Changing a small binder for a DsrE family protein, one round at a time

The target is a DsrE family protein from Actinomycetes, possibly one domain of it: MTAPGRTTPPVATATAAGDAPAWDLLLVLLGAPYAGDTVSTALTWARAAVAAGTRVQVWTCGYATSLSQAALGHAKVAHPLRRHEEHPTSVAWLDALVAEHPDRVRWLVCRFCSEERGQGPHVPAVRVRPAMSFVRHVRESAKTVVVGVV
The starting binder, a minibinder of 69 residues: NSSPKIVMRVFNNKPLDDDDSLLELLESFYKLFKKINKHEPSLGKAAMLRAMEEAMAELRRRQEERRRQ

Backbone model:
Amino acid sequence: MTAPGRTTPPVATATAAGDAPAWDLLLVLLGAPYAGDTVSTALTWARAAVAAGTRVQVWTCGYATSLSQAALGHAKVAHPLRRHEEHPTSVAWLDALVAEHPDRVRWLVCRFCSEERGQGPHVPAVRVRPAMSFVRHVRESAKTVVVGVV
Amino acid sequence: NSSPKIVMRVFNNKPLDDDDSLLELLESFYKLFKKINKHEPSLGKAAMLRAMEEAMAELRRRQEERRRQ
């Protein structure tokens, strides 16, 4: 396996105007993260892409900002029918992803969405960003995918 | 109008090294997020929409200046 995060785009060709984007994908997650499988499926796909060398920024908006709250911890309450299974929280999942691929993953949280929902602190692995930074993250990425339930 | 809707959209951001391409992309994002915010309003999405409006207004101003030379 190559280390594609450093060599994937033809970075030697340009900087400034016409430069290859620093990121391959901006994944925008919005709406209810636990309503069905839509958000979890998108994240499963994103993890596979990151493992294959794709450089991914995740931007959470609306209710999806809840995924990174520190108060969730790393362990869930045991499921009554699955008490023997490990049930990592979204926090445990994203901490592991960022730790495994620090140069290919960036997790971004919309500050206004989080504050208006009364959320507590987010884990250190994520970056809480003002809404105005969204346009910059779009510009840094070759593609944007918006996924969610609203 | 009460049922949740799944949103899935793909945008190719292309090298955004000119104002016209960036403006076209931002207009597409703006339309999408305005529709989403109408369905599920929030201050966070409203702030993002205002940031897009400000960026688009600046890009349109630069575009008009180029036409006048």

The structures and the binding outcomes described here are all computed, not measured, and only experiments could confirm them.

The first round made two mutations in the starting design, which was the first incumbent: N12P and F29R. N12, on the binder's strand, hydrogen-bonded to the target's K143. F29, on the first helix, lay against the target's F134, V138 and T144. The N12P, F29R variant's predicted binding to the target was worse than the incumbent's, so the starting design stayed. The model gave no confident placement for either new residue, so the new contacts can't be read. A likely reason is that F29R put a positive charge where a greasy ring had been, but the round can't separate the two mutations.

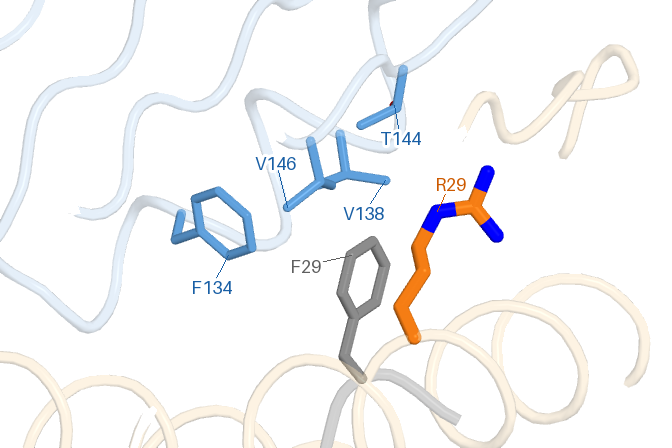
Close-up of F29R, with the old side chain in gray, the new one in orange and the target's F134, V138, T144 and V146 in blue. These views use one predicted model apiece and draw its polar contacts as dashes; the text goes by what most predictions agree on, which may be fewer bonds.

The next round tried K45V, near the start of the binder's second helix. K45 sat close to the target's R117, two positive charges near each other. The binder carrying K45V was predicted to match the incumbent in binding the target, and the incumbent was kept. V45 made only a slight contact with the target's C113. Perhaps removing the like charge helped little because valine found almost nothing to rest against.

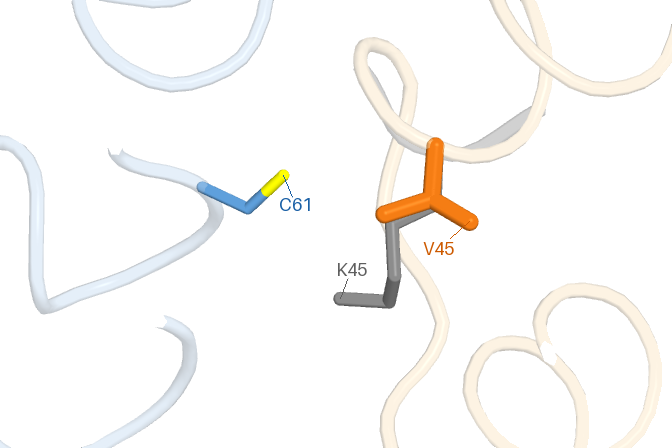
Close-up of K45V, with the target's C61 drawn.

The third round changed two strand residues together, K5Q and R9M. Both had held the target through their backbones, K5 pairing with V150 and R9 with V146. The model suggested that K5Q with R9M left affinity for the target lower than before, and the incumbent stayed. Neither new residue was placed with confidence. Since the old hydrogen bonds came from the backbone, not the side chains, the contacts don't explain the loss.

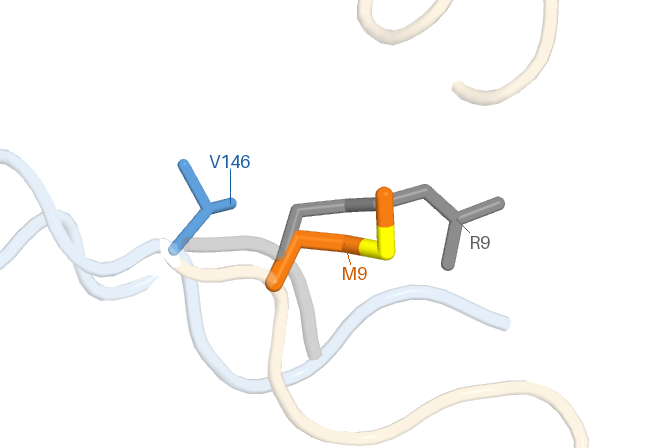
Close-up of R9M, with the target's V146 drawn.

Next came V7I and R9Y, again a pair on the strand. V7 made a backbone hydrogen bond with the target's G148, and R9 made its usual one with V146. The V7I, R9Y variant's predicted binding ran level with the incumbent's, so nothing was carried forward. In the new model I7 only brushed G148, and Y9 only brushed V145 and V146. The contacts look weaker while the predicted outcome held, and they don't show why.

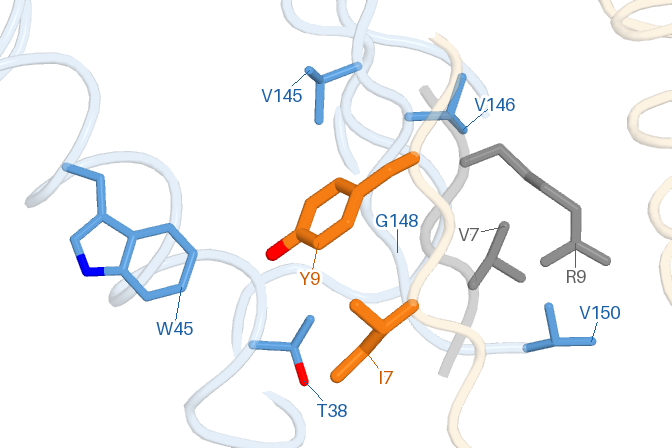
Close-up of V7I and R9Y, with the target's T38, W45, V145, V146, G148 and V150 drawn.

The fifth round was L43M, at the start of the second helix, where L43's backbone hydrogen-bonded to the target's E116. The binder carrying L43M was predicted to bind the target about as well as the incumbent, which stayed in place. M43 kept that backbone bond and also lay against E116, while F33 elsewhere on the binder lost its contact with the target's L30. Methionine is about as large and greasy as leucine, which may be why so little changed.

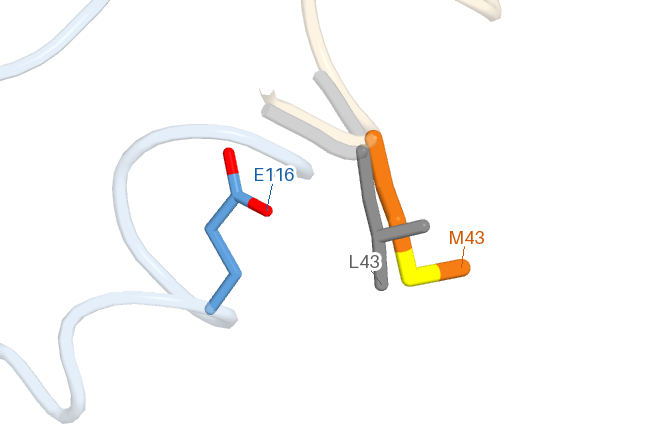
Close-up of L43M, with the target's E116 drawn.

Then N12 was changed alone, to threonine. As before, N12 started with a hydrogen bond to the target's K143. The model suggested that N12T left affinity for the target where it was, and the incumbent was kept. T12 still hydrogen-bonded to K143. Around it, binder residues M48 and A55 gained contacts with the target's C110 and V135, while F11 and N13 lost some with T144 and K143. Threonine is also polar, so it could plausibly stand in for asparagine.

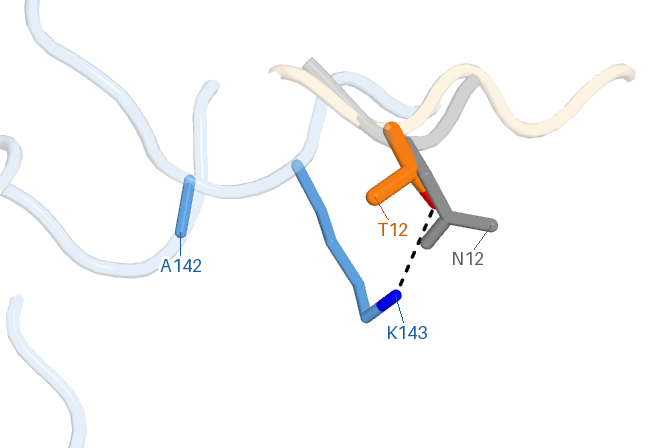
Close-up of N12T, with the target's A142 and K143 drawn.

The seventh round was V7S, on the strand, where V7's backbone paired with the target's G148. The V7S variant's binding to the target was predicted to fall below the incumbent's, and the mutation was dropped. The model had no confident placement for S7. Serine is smaller and more polar than valine, and this stretch of the target is rich in valines, so lost greasy surface is a reasonable guess.

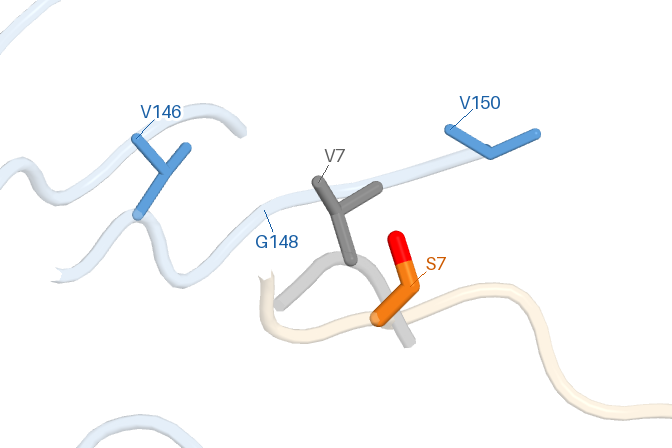
Close-up of V7S, with the target's V146, G148 and V150 drawn.

The next round returned to F29 on the first helix with F29I. F29 was still resting against the target's F134, V138 and T144. The binder carrying F29I was predicted to outperform the incumbent in binding the target, and it became the new incumbent. I29 touched the same three residues. Elsewhere on the binder, M8, F33 and H39 gained contacts with the target's V147, V28 and V149, while S42 lost a hydrogen bond to E116. Isoleucine is greasy like phenylalanine but smaller, and may simply fit this site more easily.

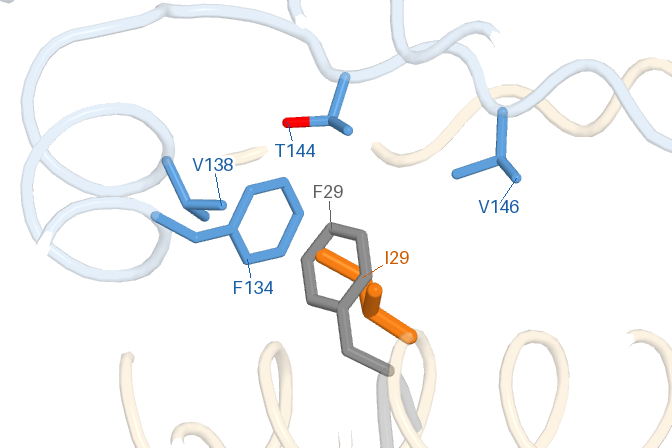
Close-up of F29I, with the target's F134, V138, T144 and V146 drawn.

Working from the F29I design, the ninth round paired V10I with K14M. V10, on the strand, lay against the target's V145, and K14, in the loop after it, against A142. The model suggested that the pair left affinity for the target unchanged, and neither mutation was kept. I10 still rested on V145, as one greasy side chain replacing another might. M14 found no lasting contact, and N13 beside it lost its contacts with K143 and T144.

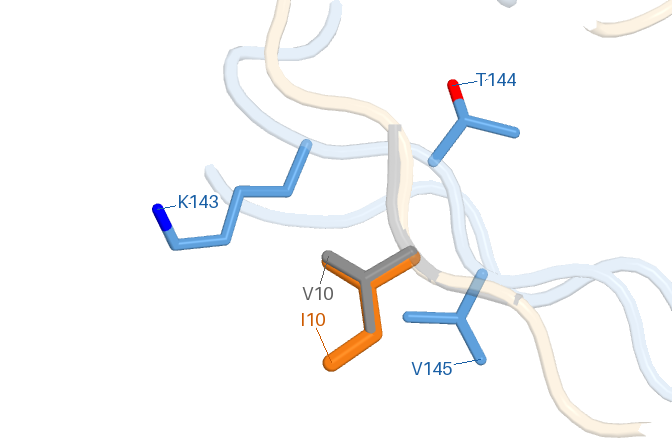
Close-up of V10I, with the target's K143, T144 and V145 drawn.

The tenth round put two serines on the strand, I6S and F11S. I6 lay against the target's T38. F11 made a backbone hydrogen bond with T144 and rested its ring on T144 and V146. The I6S, F11S variant's binding to the target was predicted to be far weaker than the incumbent's, so both were dropped. S6 just grazed G148 and V149, and S11 touched only K143. Contacts from the binder's V7, M8 and V10 to the target's valines also went. The likely reason is the loss of two large greasy side chains at once, though the round can't say which mattered more.

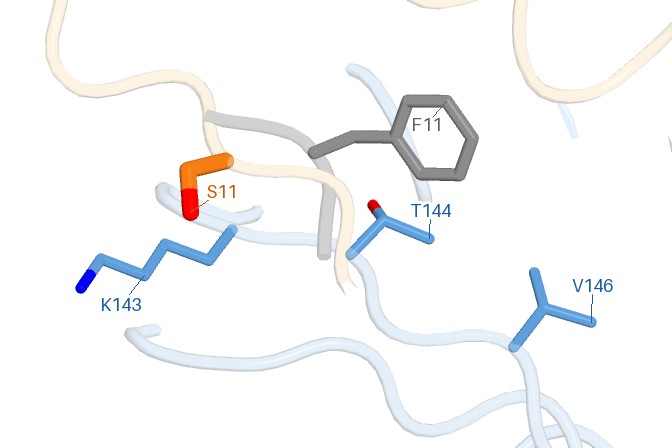
Close-up of F11S, with the target's K143, T144 and V146 drawn.

Next was G44K, near the start of the second helix, where G44's backbone hydrogen-bonded to the target's E116. The binder carrying G44K was predicted to underperform the incumbent in binding the target, which therefore stayed. K44 held no steady contact with the target, and its neighbor L43 lost both its own backbone bond to E116 and its contact with F112. S42 gained a hydrogen bond to R117, evidently not enough to compensate. Glycine has no side chain, so a long lysine may have been too bulky for this close approach.

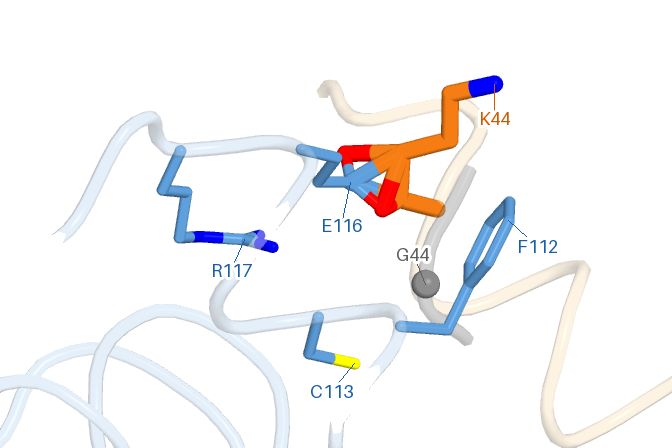
Close-up of G44K, with the target's F112, C113, E116 and R117 drawn.

The twelfth round tested R9Y by itself, with R9's backbone still paired to the target's V146. The model suggested that R9Y left affinity for the target lower than before, and it was not carried forward. Y9 kept the backbone bond, while N13 lost contacts with S141, K143 and T144. Earlier, R9Y alongside V7I had come out level in the starting design, a different background. The contacts give no clear reason for the difference.

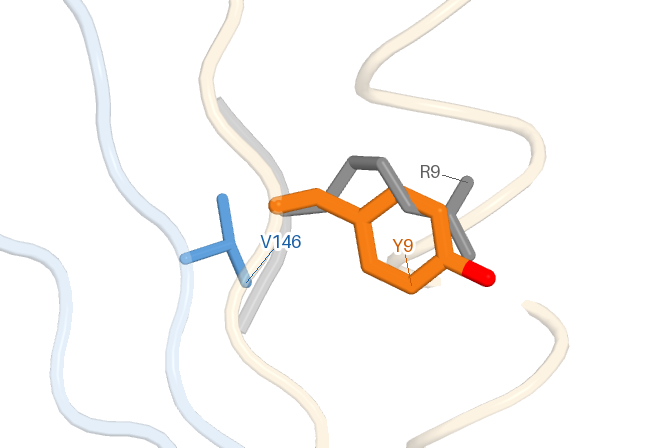
Close-up of R9Y, with the target's V146 drawn.

Then came N12P with A55V. N12 hydrogen-bonded to the target's K143, and A55, on the second helix, lay against V135. The N12P, A55V variant's binding to the target was predicted to be better than the incumbent's, and both mutations were carried forward. P12 only grazed A142 and K143, and N13 lost contacts with S141, K143 and T144. V55 still rested on V135, and its larger greasy side chain may have helped there. The two came together, however, so neither can take the credit.

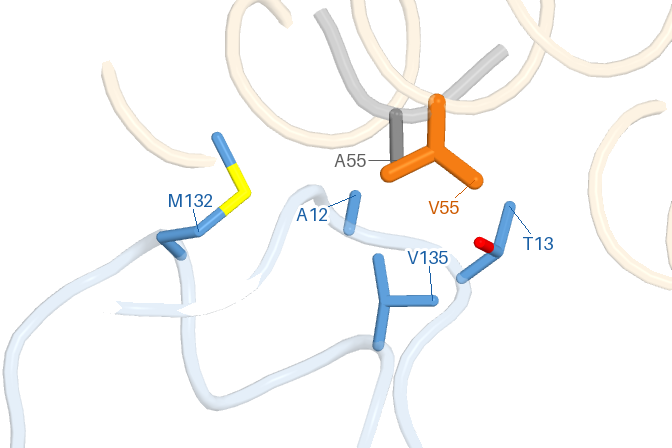
Close-up of A55V, with the target's A12, T13, M132 and V135 drawn.

The next round was L16P, in the loop between the strand and the first helix. L16 made only a slight contact with the target's R139. The binder carrying L16P was predicted to bind the target better than the incumbent did, so it took over as incumbent. P16 had no steady contact with the target at all. The contacts therefore don't explain the gain. Proline is a stiff residue and may have steadied the loop, but that is a guess.

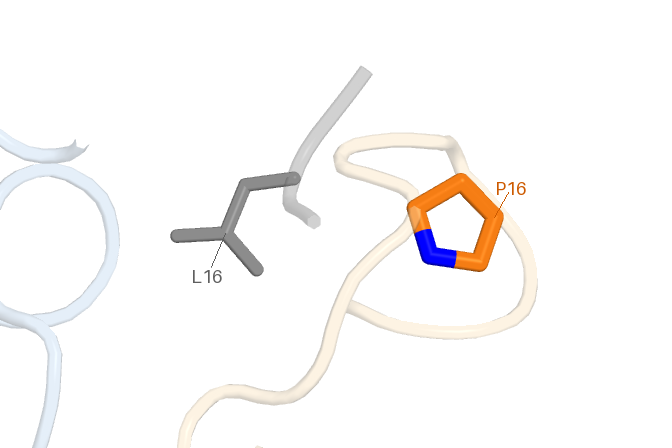
Close-up of L16P, with the old binder laid onto the new pose and no target residue close enough to be drawn.

The fifteenth round was N13I, in the same loop. N13's side chain hydrogen-bonded to the backbone of the target's R139 and S141, its own backbone paired with A142, and it also lay against A142. The model suggested that N13I left affinity for the target far lower than before, and the incumbent stayed. I13 only brushed A142, and the salt bridge between the binder's D17 and the target's R139 disappeared too. Isoleucine's side chain can't form hydrogen bonds, which probably accounts for much of the loss.

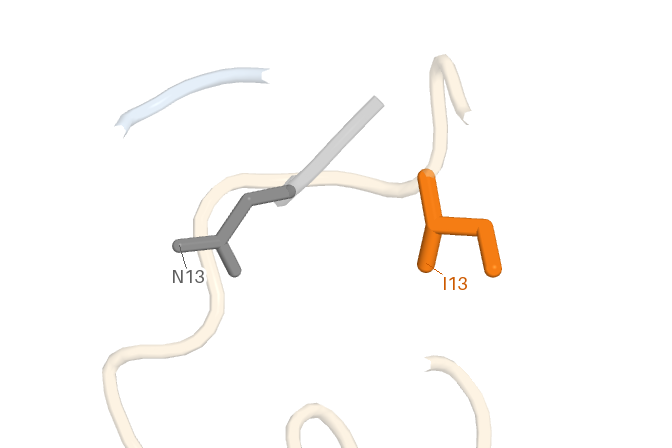
Close-up of N13I, with the old binder laid onto the new pose and no target residue close enough to be drawn.

F33L followed, on the first helix, where F33 lay against the target's V28, L30, F134 and V146. The F33L variant's binding to the target was predicted to parallel the incumbent's, and the incumbent was kept. L33 held on to L30 and F134 but not V28 or V146, and the binder's M8 lost its contact with W45. Leucine is smaller but still greasy, which may be why the site tolerated it.

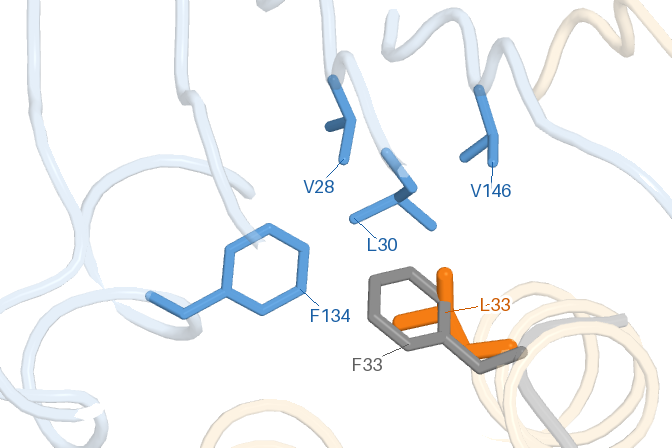
Close-up of F33L, with the target's V28, L30, F134 and V146 drawn.

The seventeenth round came back to the strand with R9Q, R9 again pairing its backbone with the target's V146. The binder carrying R9Q was predicted to match the incumbent in binding the target, so nothing was carried forward. Q9 kept the same backbone bond. Glutamine is polar like arginine but uncharged, which suggests that the charge at this position counted for little.

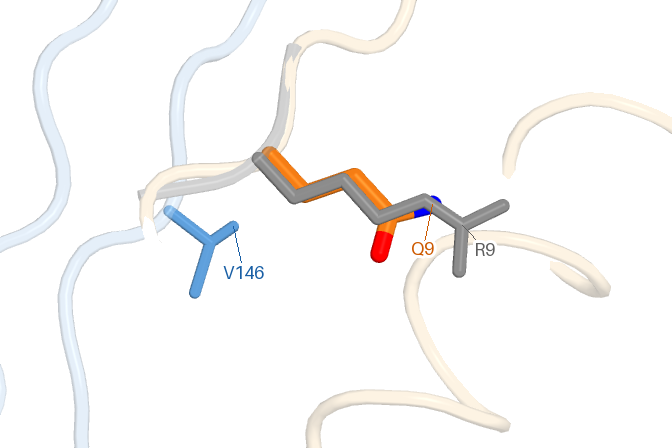
Close-up of R9Q, with the target's V146 drawn.

The last round was F11Y, also on the strand. F11 paired its backbone with the target's T144 and rested its ring on T144 and V146. The model suggested that F11Y left affinity for the target about where it was, and the incumbent remained. Y11 kept the backbone bond and the contact with V146, but no longer lay against T144. Tyrosine keeps the aromatic ring and adds only a hydroxyl, a likely reason for the small effect.

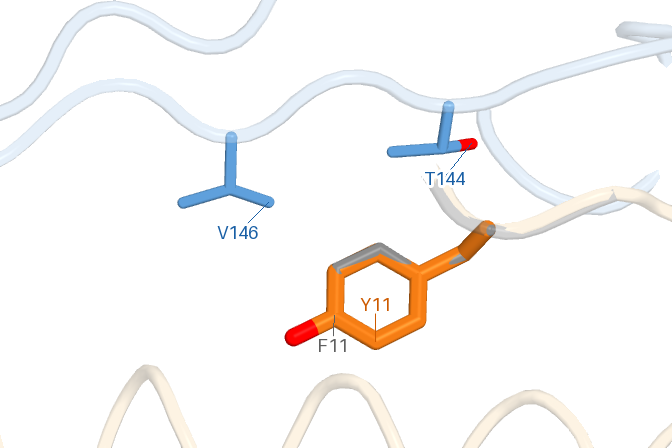
Close-up of F11Y, with the target's T144 and V146 drawn.

The best design overall was therefore the one that took over with L16P. It carries N12P, L16P, F29I and A55V, and is predicted to bind far better than the starting design: NSSPKIVMRVFPNKPPDDDDSLLELLESIYKLFKKINKHEPSLGKAAMLRAMEEVMAELRRRQEERRRQ

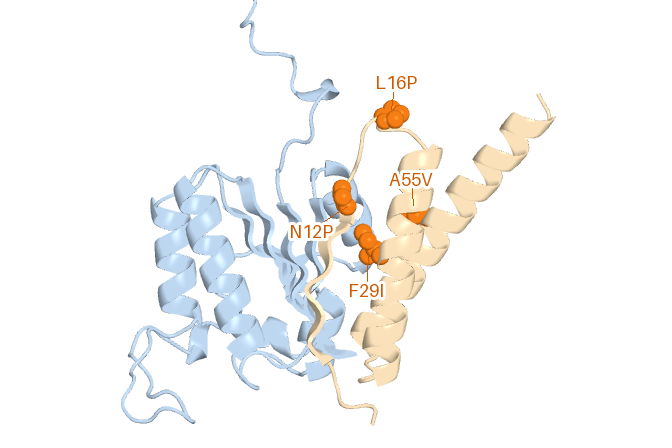
The whole final complex, with the target in pale blue, the binder in pale orange and the side chains that differ from the start as orange spheres.

What does this target seem to want from a binder? The predictions favor a strand, residues 5 to 11, that pairs its backbone with the target's T144 to V150 and keeps greasy side chains at 6, 7, 10 and 11. Serine at 7 was predicted to hurt, and serines at 6 and 11 together hurt badly, while tyrosine served at 11. Position 9 accepted glutamine, but tyrosine gave mixed results there, and methionine was tried only in a losing pair.

In the loop, N13 is the residue to keep, for its hydrogen bonds to the target's backbone. Proline at 16 was favored without a contact to explain it. Proline at 12 appeared in one losing pair and one winning pair, so its own effect is unknown.

On the first helix, positions 29 and 33 want greasy side chains against F134, V138 and L30. Isoleucine was favored at 29, and arginine there is best avoided, though it was tested only alongside N12P. On the second helix, the predictions favor keeping G44 small, so that the backbone can reach E116. L43 could become methionine at no predicted cost, and valine at 55 suits the greasy patch around V135, with the caution that it was never tested alone.